# Nanobody substitutions against a Thioalkalivibrio ferredoxin subunit

The target is the 3-phenylpropionate dioxygenase ferredoxin subunit from Thioalkalivibrio.

Target sequence: MSDWVNVAPAGEIEPGKHQLVDVDDVPIAVFNIDGSYYAIEDLCSHEEYPIAEGEVKDNRITCPQHGAEFCLRTGAALTAPAYEPLTTFPVRIHEGVVQVRDDRWD

Starting nanobody, numbered sequentially along the chain: QLQLVESGGGLVQPGGSLRLSCAASGFTVGDYDMAWVRQPHGKGLEYIATIASELGSAYYSDSVKGRFTISRDNAKNTLYLQMNSLKPEDTAMYYCARLDWTEYALLLYKGQGTQVTVSS

Predicted complex (target, then binder):
């Protein structure tokens, strides 16, 4: 089981913003959306382009390269040209710190 | 059913103090990580204090550390926020929240809030 990695103190990620963290060479973006936290791999499934800087609205993120939209909560591809989901990761608050874990290798 | 009801907000001068209360029902406050979050007018929610379920360890944002204290009374099923040395920047709607984490997210469940206004 992989270890939890510290992202930021709770409250440090501003509403509507994200924090990037590298977890064993996997770039993970952790978003604060209305006080809930979601984590996705910073990689658009369509063309393997970084996605974390994409526009976020209503729990959706838009890939800046080709405009594909994904659900931040589930990773689901919502519009063309993407049809494969984003990878998502578990998030918690532990001792006041937002943490993420790459759980794919469990 | 989860219900969180905040009270104790109001108008206060800079440097003043307030104590917020949060009455919880439908669950036991001590069994969950809990938080106070606030929303300044026209902005999103920001975390200001958390308290852990198991040991009750409290953590604070830098903006309130040293001035605010989160606590709970399990016998009354109530969460508190003591706010001292209030500043105009503390003006916001304040929410009590229960934190649920899952396999893919940390989810926040909040009440309806209580307004705090810090103004001369």
């Amino acid at each position: 089981m992989s270890d939890w990695v510290n992202v930021a103190p709770a409250g440090e990620i501003e509403p509507g913003k994200h924090q990037l963290v590298d977890v064993d060479d996997v770039p993970i973006a952790v978003f604060n959306i209305d006080g809930s936290y979601y984590a996705i791999e910073d990689l658009c499934s369509h063309e393997e382009y970084p996605i974390a800087e994409g526009e976020v609205k209503d729990n959706r993120i838009t890939c800046p390269q080709h405009g594909a939209e994904f659900c931040l909560r589930t990773g689901a591809a919502l519009t063309a040209p993407a049809y494969e989901p984003l990878t998502t990761f578990p998030v918690r608050i532990h001792e006041g710190v937002v943490q993420v874990r790459d759980d794919r290798w469990d | 059913q989860l219900q969180l009801v905040e009270s104790g907000g109001g108008l206060v001068q800079p440097g003043g103090s307030l104590r917020l209360s949060c009455a919880a029902s439908g669950f036991t406050v001590g069994d969950y990580d809990m938080a106070w979050v606030r929303q300044p007018h026209g902005k999103g929610l920001e975390y200001i204090a958390t308290i852990a379920s198991e040991l009750g360890s409290a953590y604070y944002s830098d903006s309130v550390k040293g001035r605010f204290t989160i606590s709970r009374d399990n016998a009354k099923n109530t969460l508190y926020l003591q706010m001292n040395s209030l500043k105009p920047e503390d003006t916001a709607m304040y929410y009590c929240a229960r934190l649920d984490w899952t396999e893919y997210a940390l989810l926040l469940y909040k009440g309806q809030g209580t307004q705090v206004t810090v103004s001369s």

All structures and binding effects described here are computed, not measured.

## Leu108Ala

Q: Does Leu108Ala help or harm the nanobody's binding?

A: It harms predicted binding greatly. The binder's Leu108 rests against target Gly35 and hydrogen-bonds through its backbone to target Ser36. With alanine, no reliable bound structure emerges, so the larger side chain may be what holds this stretch in place. The starting design remains the baseline.

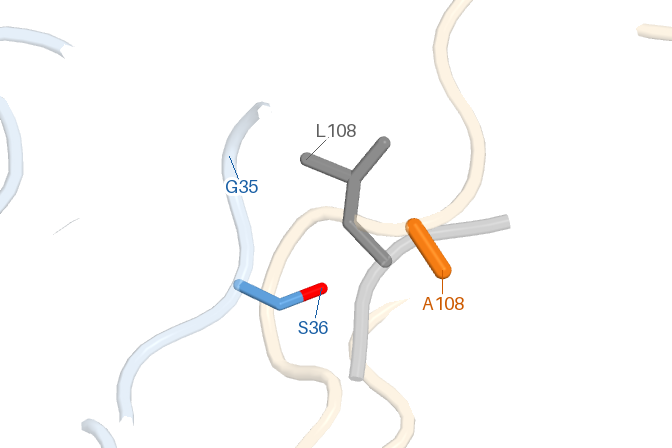
Leu108Ala beside target Gly35 and Ser36, with the old side chain gray, the new one orange and target residues blue. In every panel, a dashed line is a polar contact in that particular model; some don't hold up in repeat predictions, and the text doesn't count them.

## Thr50Trp + Glu103Trp

Q: Does Thr50Trp + Glu103Trp reduce the binder's affinity?

A: Yes, predicted affinity falls, and the baseline stands. Binder Thr50 only grazes target Gly96, as binder Glu103 does target Phe89 and Pro90. The tryptophans leave the binding arrangement uncertain. They may be too bulky, but neither can be blamed individually.

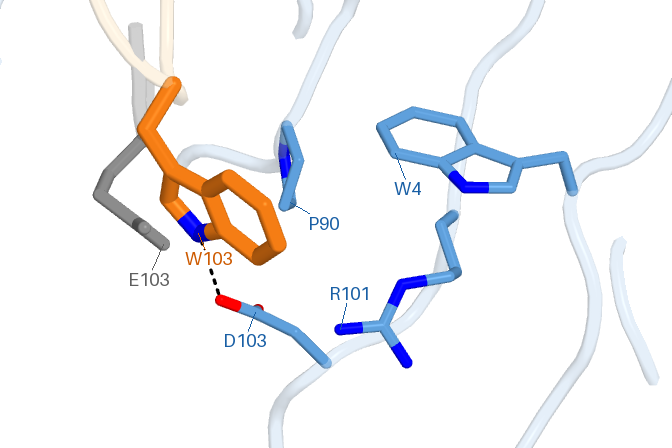
Glu103Trp with target Trp4, Pro90, Arg101 and Asp103.

## Asp33Glu + Leu99Met

Q: True or false: Asp33Glu + Leu99Met makes the nanobody a weaker binder?

A: True, it is predicted to be weaker, and the pair is dropped. Both original residues just brush target Ile93. Although the substitutions are chemically mild, the design cannot be placed confidently on the target, and the contacts do not explain why.

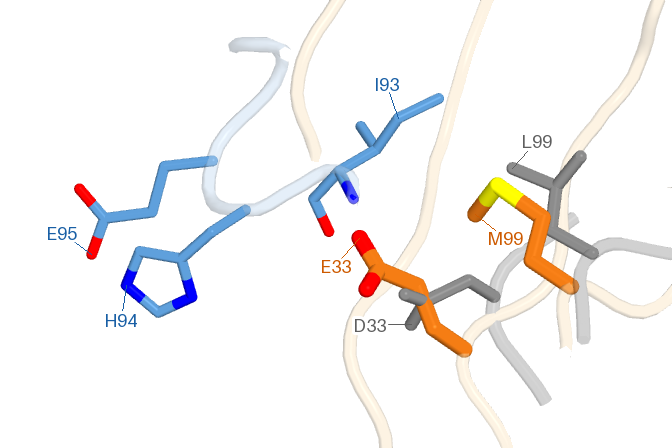
Asp33Glu + Leu99Met with target Ile93, His94 and Glu95.

## Ala52Glu

Q: Put plainly, does Ala52Glu help or harm binding?

A: It helps, according to the prediction. Binder Ala52 has no lasting contact with the target, whereas glutamate hydrogen-bonds to the backbone of target Glu95, in a loop. The longer side chain appears to bridge a gap that alanine cannot. Glu52 joins the baseline.

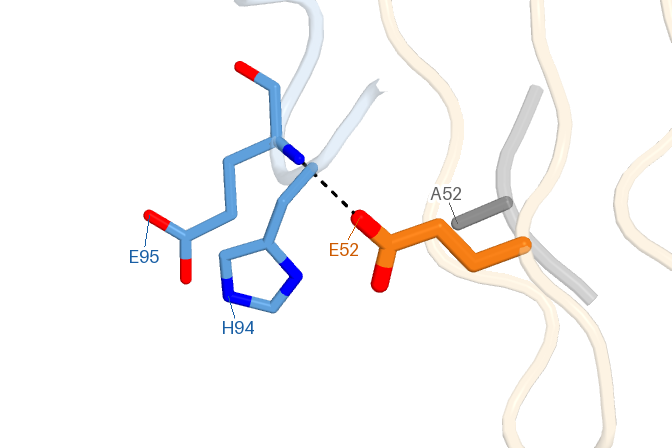
Ala52Glu with target His94 and Glu95.

## Glu52Lys

Q: Does Glu52Lys reduce affinity for the target?

A: Yes, computed affinity drops sharply. The binder's Glu52 bonds to the backbone of target Glu95, while the lysine design has no dependable bound structure. A positive charge might look attractive near a target glutamate, but lysine cannot accept a backbone hydrogen bond, which may matter more. Glu52 stays.

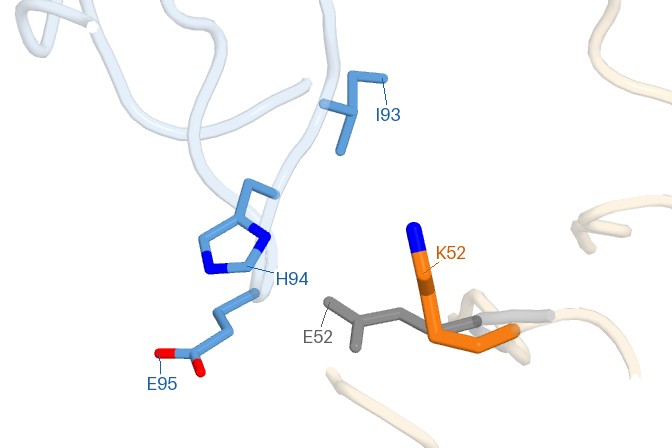
Glu52Lys with target Ile93, His94 and Glu95.

## Glu52Leu

Q: True or false: Glu52Leu weakens the binder?

A: True, it is modelled as far weaker. Leucine has no polar side-chain group to replace the bond to target Glu95, and the binder's placement becomes uncertain. Hydrophobic bulk seems a poor substitute here, and the baseline keeps glutamate.

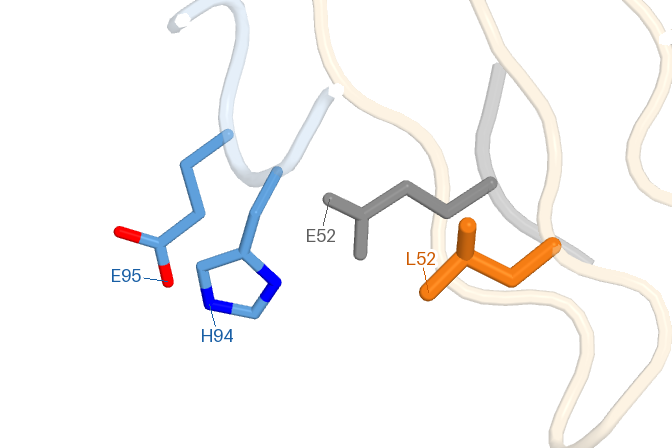
Glu52Leu with target His94 and Glu95.

## Asp33Phe + Leu107Tyr

Q: Does Asp33Phe + Leu107Tyr help or harm binding?

A: It harms predicted binding severely and is not kept. In the baseline, binder Asp33 skims target Ile93, and binder Leu107 lies against target Tyr38. With both aromatic rings added, no convincing complex forms. Crowding is plausible at either site, but their effects cannot be separated.

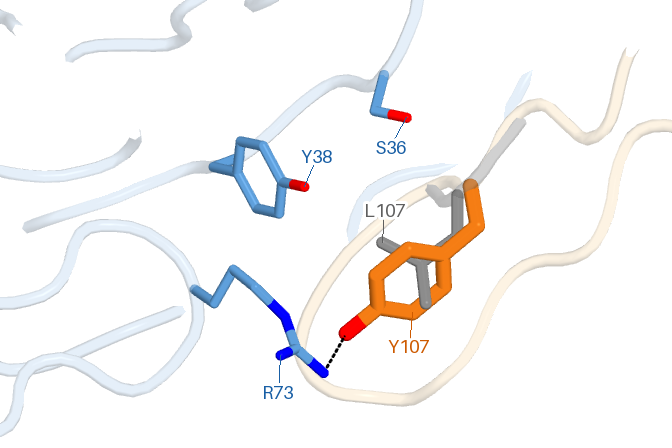
Leu107Tyr with target Ser36, Tyr38 and Arg73.

## Tyr59Phe

Q: Does Tyr59Phe lower the binder's affinity?

A: No, predicted affinity stays about the same. Either ring sits against target Glu95 and Gly96, suggesting that the tyrosine hydroxyl contributes little. The baseline retains Tyr59.

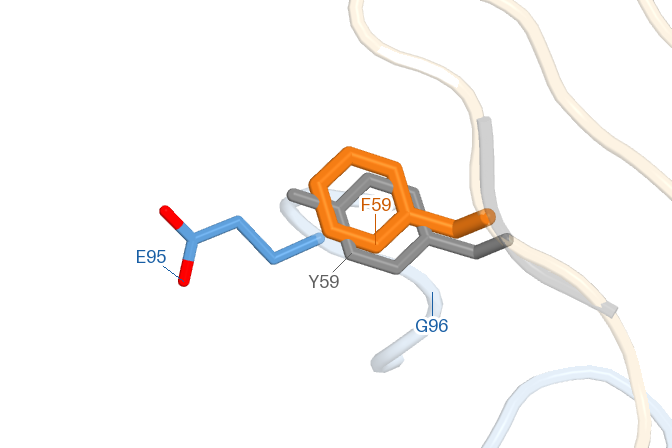
Tyr59Phe with target Glu95 and Gly96.

## Trp101Ile + Leu108Gln

Q: True or false: Trp101Ile + Leu108Gln gives a weaker binder?

A: True, it is expected to be much weaker. Binder Trp101 contacts target Trp4 and Arg92, and binder Leu108 meets target Gly35 and Ser36. The new design has no trustworthy bound structure and is set aside. The Leu108Ala result makes the loss of leucine a suspect, though either substitution could be responsible.

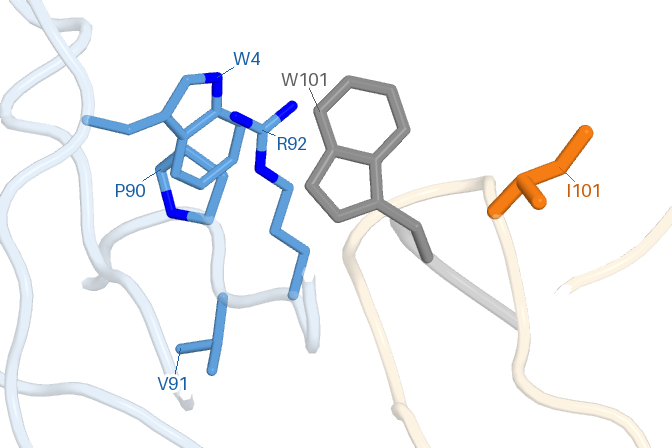
Trp101Ile with target Trp4, Pro90, Val91 and Arg92.

## Tyr59Lys

Q: Is Tyr59Lys helpful or harmful to binding?

A: It is predicted to be harmful. Lysine still lies along target Glu95 and Gly96, and binder Glu52 even gains a hydrogen bond to target His94. Since phenylalanine is tolerated, a flat ring probably fits this loop better than a flexible, charged chain. Tyr59 stays.

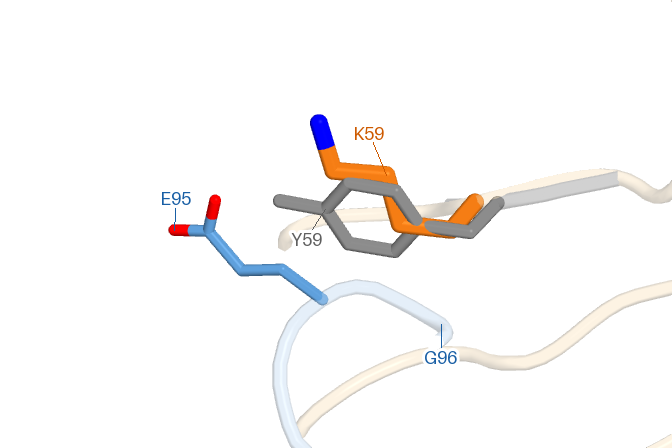
Tyr59Lys with target Glu95 and Gly96.

## Glu52Asn

Q: Does Glu52Asn reduce the nanobody's affinity?

A: Yes, modelled affinity declines. The bond to the backbone of target Glu95 disappears, and asparagine finds no stable contact in its place. It can accept hydrogen bonds but is shorter and uncharged, so glutamate's reach or charge likely matters. The baseline is unchanged.

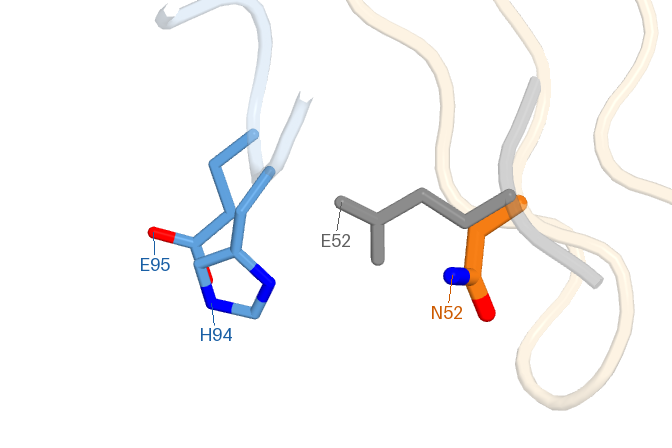
Glu52Asn with target His94 and Glu95.

## Leu106Val + Leu107Ile

Q: True or false: Leu106Val + Leu107Ile makes the binder weaker?

A: False, it is predicted to become stronger. Binder Val106 keeps the backbone-to-backbone hydrogen bond with target Tyr37 and the packing against target Tyr37, Arg92 and Ile93, though not Val91. Binder Ile107 still meets target Tyr38.

Nearby, binder Glu103 gains a backbone-to-backbone bond with target Val91, and binder Tyr104 settles onto target Thr88 and Phe89. Side chains that branch close to the backbone may shape the binder's loop for a better fit, but the credit belongs to the pair. Both enter the baseline.

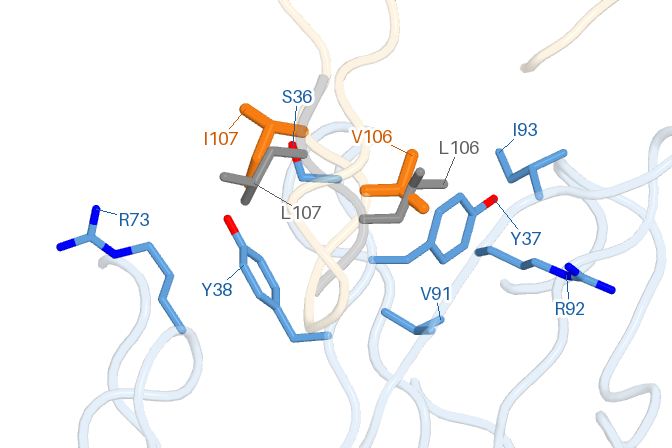
Leu106Val + Leu107Ile with target Tyr37, Tyr38, Val91, Arg92 and Ile93.

## Ala105Val

Q: In plain terms, does Ala105Val help or harm binding?

A: It does great harm to computed binding. Like alanine, valine touches target Tyr38, and binder Val106 picks up contact with target Val91. These contacts do not account for the loss, though space here may be tight. The baseline keeps Ala105.

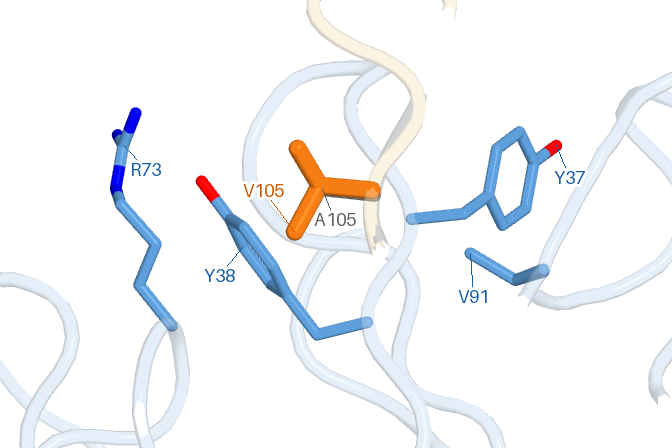
Ala105Val with target Tyr37, Tyr38, Arg73 and Val91.

## Trp101His

Q: Does Trp101His reduce affinity for the target?

A: No, it raises predicted affinity. In the baseline, binder Trp101 leans on target Trp4 and Arg92 and hydrogen-bonds to the backbone of target Val91. Histidine retains only the Arg92 contact, while binder Val106 gains packing against target Val91. A smaller, polar ring may let the loop sit more comfortably, although the contacts alone do not establish this. His101 is carried forward.

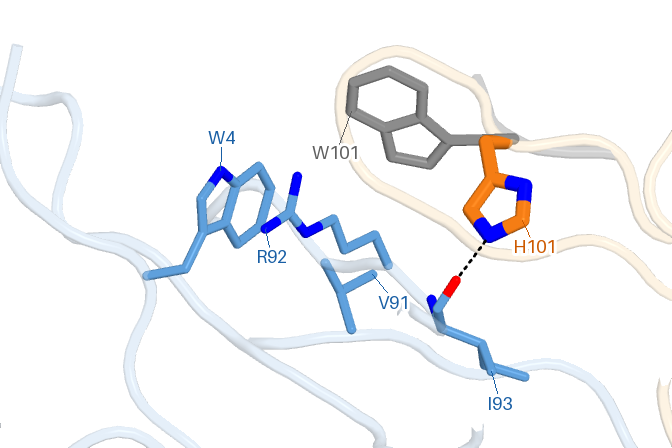
Trp101His with target Trp4, Val91, Arg92 and Ile93.

## Tyr104Leu

Q: True or false: Tyr104Leu weakens the nanobody's binding?

A: True, modelled binding is far weaker. Binder Tyr104 lies across target Thr88, Phe89, Pro90 and Asp103 and hydrogen-bonds to that aspartate. Leucine makes only glancing contacts, presumably because it lacks both the broad ring and the hydroxyl. Tyr104 stays.

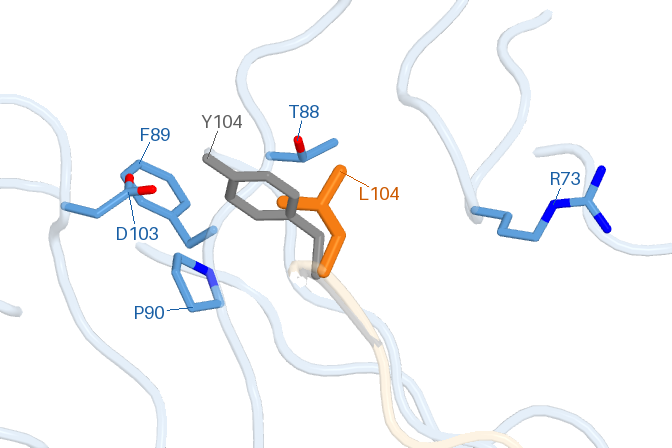
Tyr104Leu with target Arg73, Thr88, Phe89, Pro90 and Asp103.

## Ala105Trp

Q: Does Ala105Trp help or harm the binder?

A: It harms predicted binding greatly. Tryptophan preserves the contact with target Tyr38, reaches target Arg73 and hydrogen-bonds to that arginine's backbone, so lost contacts are not the explanation. Together with the valine result, this suggests that extra bulk here strains the fit. The baseline retains alanine.

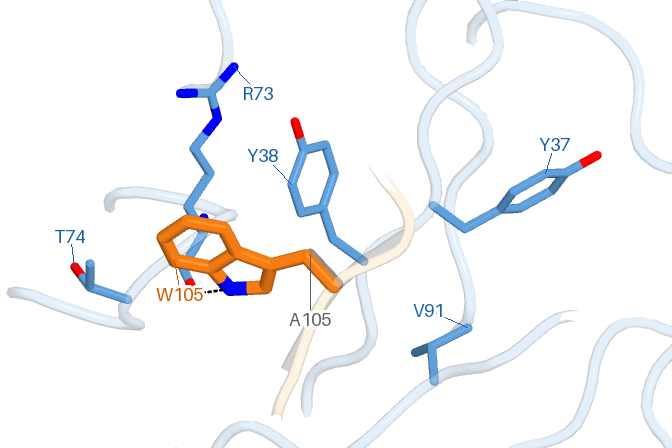
Ala105Trp with target Tyr37, Tyr38, Arg73, Thr74 and Val91.

## Ala52Glu + Trp101His + Leu106Val + Leu107Ile

The best design of the series carries these substitutions. It is predicted to bind far better than the starting nanobody, and its interface is modelled with confidence.

Final sequence: QLQLVESGGGLVQPGGSLRLSCAASGFTVGDYDMAWVRQPHGKGLEYIATIESELGSAYYSDSVKGRFTISRDNAKNTLYLQMNSLKPEDTAMYYCARLDHTEYAVILYKGQGTQVTVSS

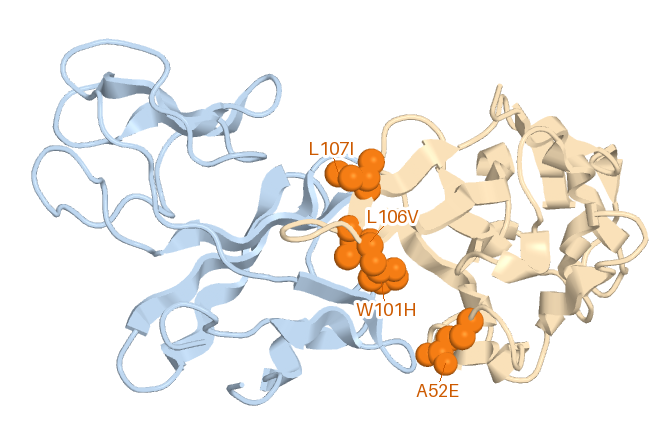
The whole final complex, with the target pale blue, the binder pale orange and side chains that differ from the start as orange spheres.

## What this target wants from a binder

The predictions favor a closely fitted binder segment from positions 104 to 108. Tyr104 supplies a ring for target residues 88 to 90 and a hydrogen bond to target Asp103, while position 105 does best as a small alanine against target Tyr38. Binder Val106 and Ile107 are favored as a pair, covering the target strands around Tyr37, Tyr38 and Ile93, and binder Leu108 holds the end beside target Gly35 and Ser36.

Elsewhere on the binder, the predictions favor glutamate at 52 to reach the backbone of target Glu95, an aromatic ring at 59 against the same loop, and histidine at 101 beside target Arg92. Binder Leu45 and Tyr47 also sit in the interface, but no design tests them.

The predictions argue against added bulk at binder position 105, leucine at 104, alanine at 108, lysine at 59, and alanine, lysine, leucine or asparagine at 52. Extra contacts do not reliably improve predicted binding, and fit appears to count for more than side-chain size.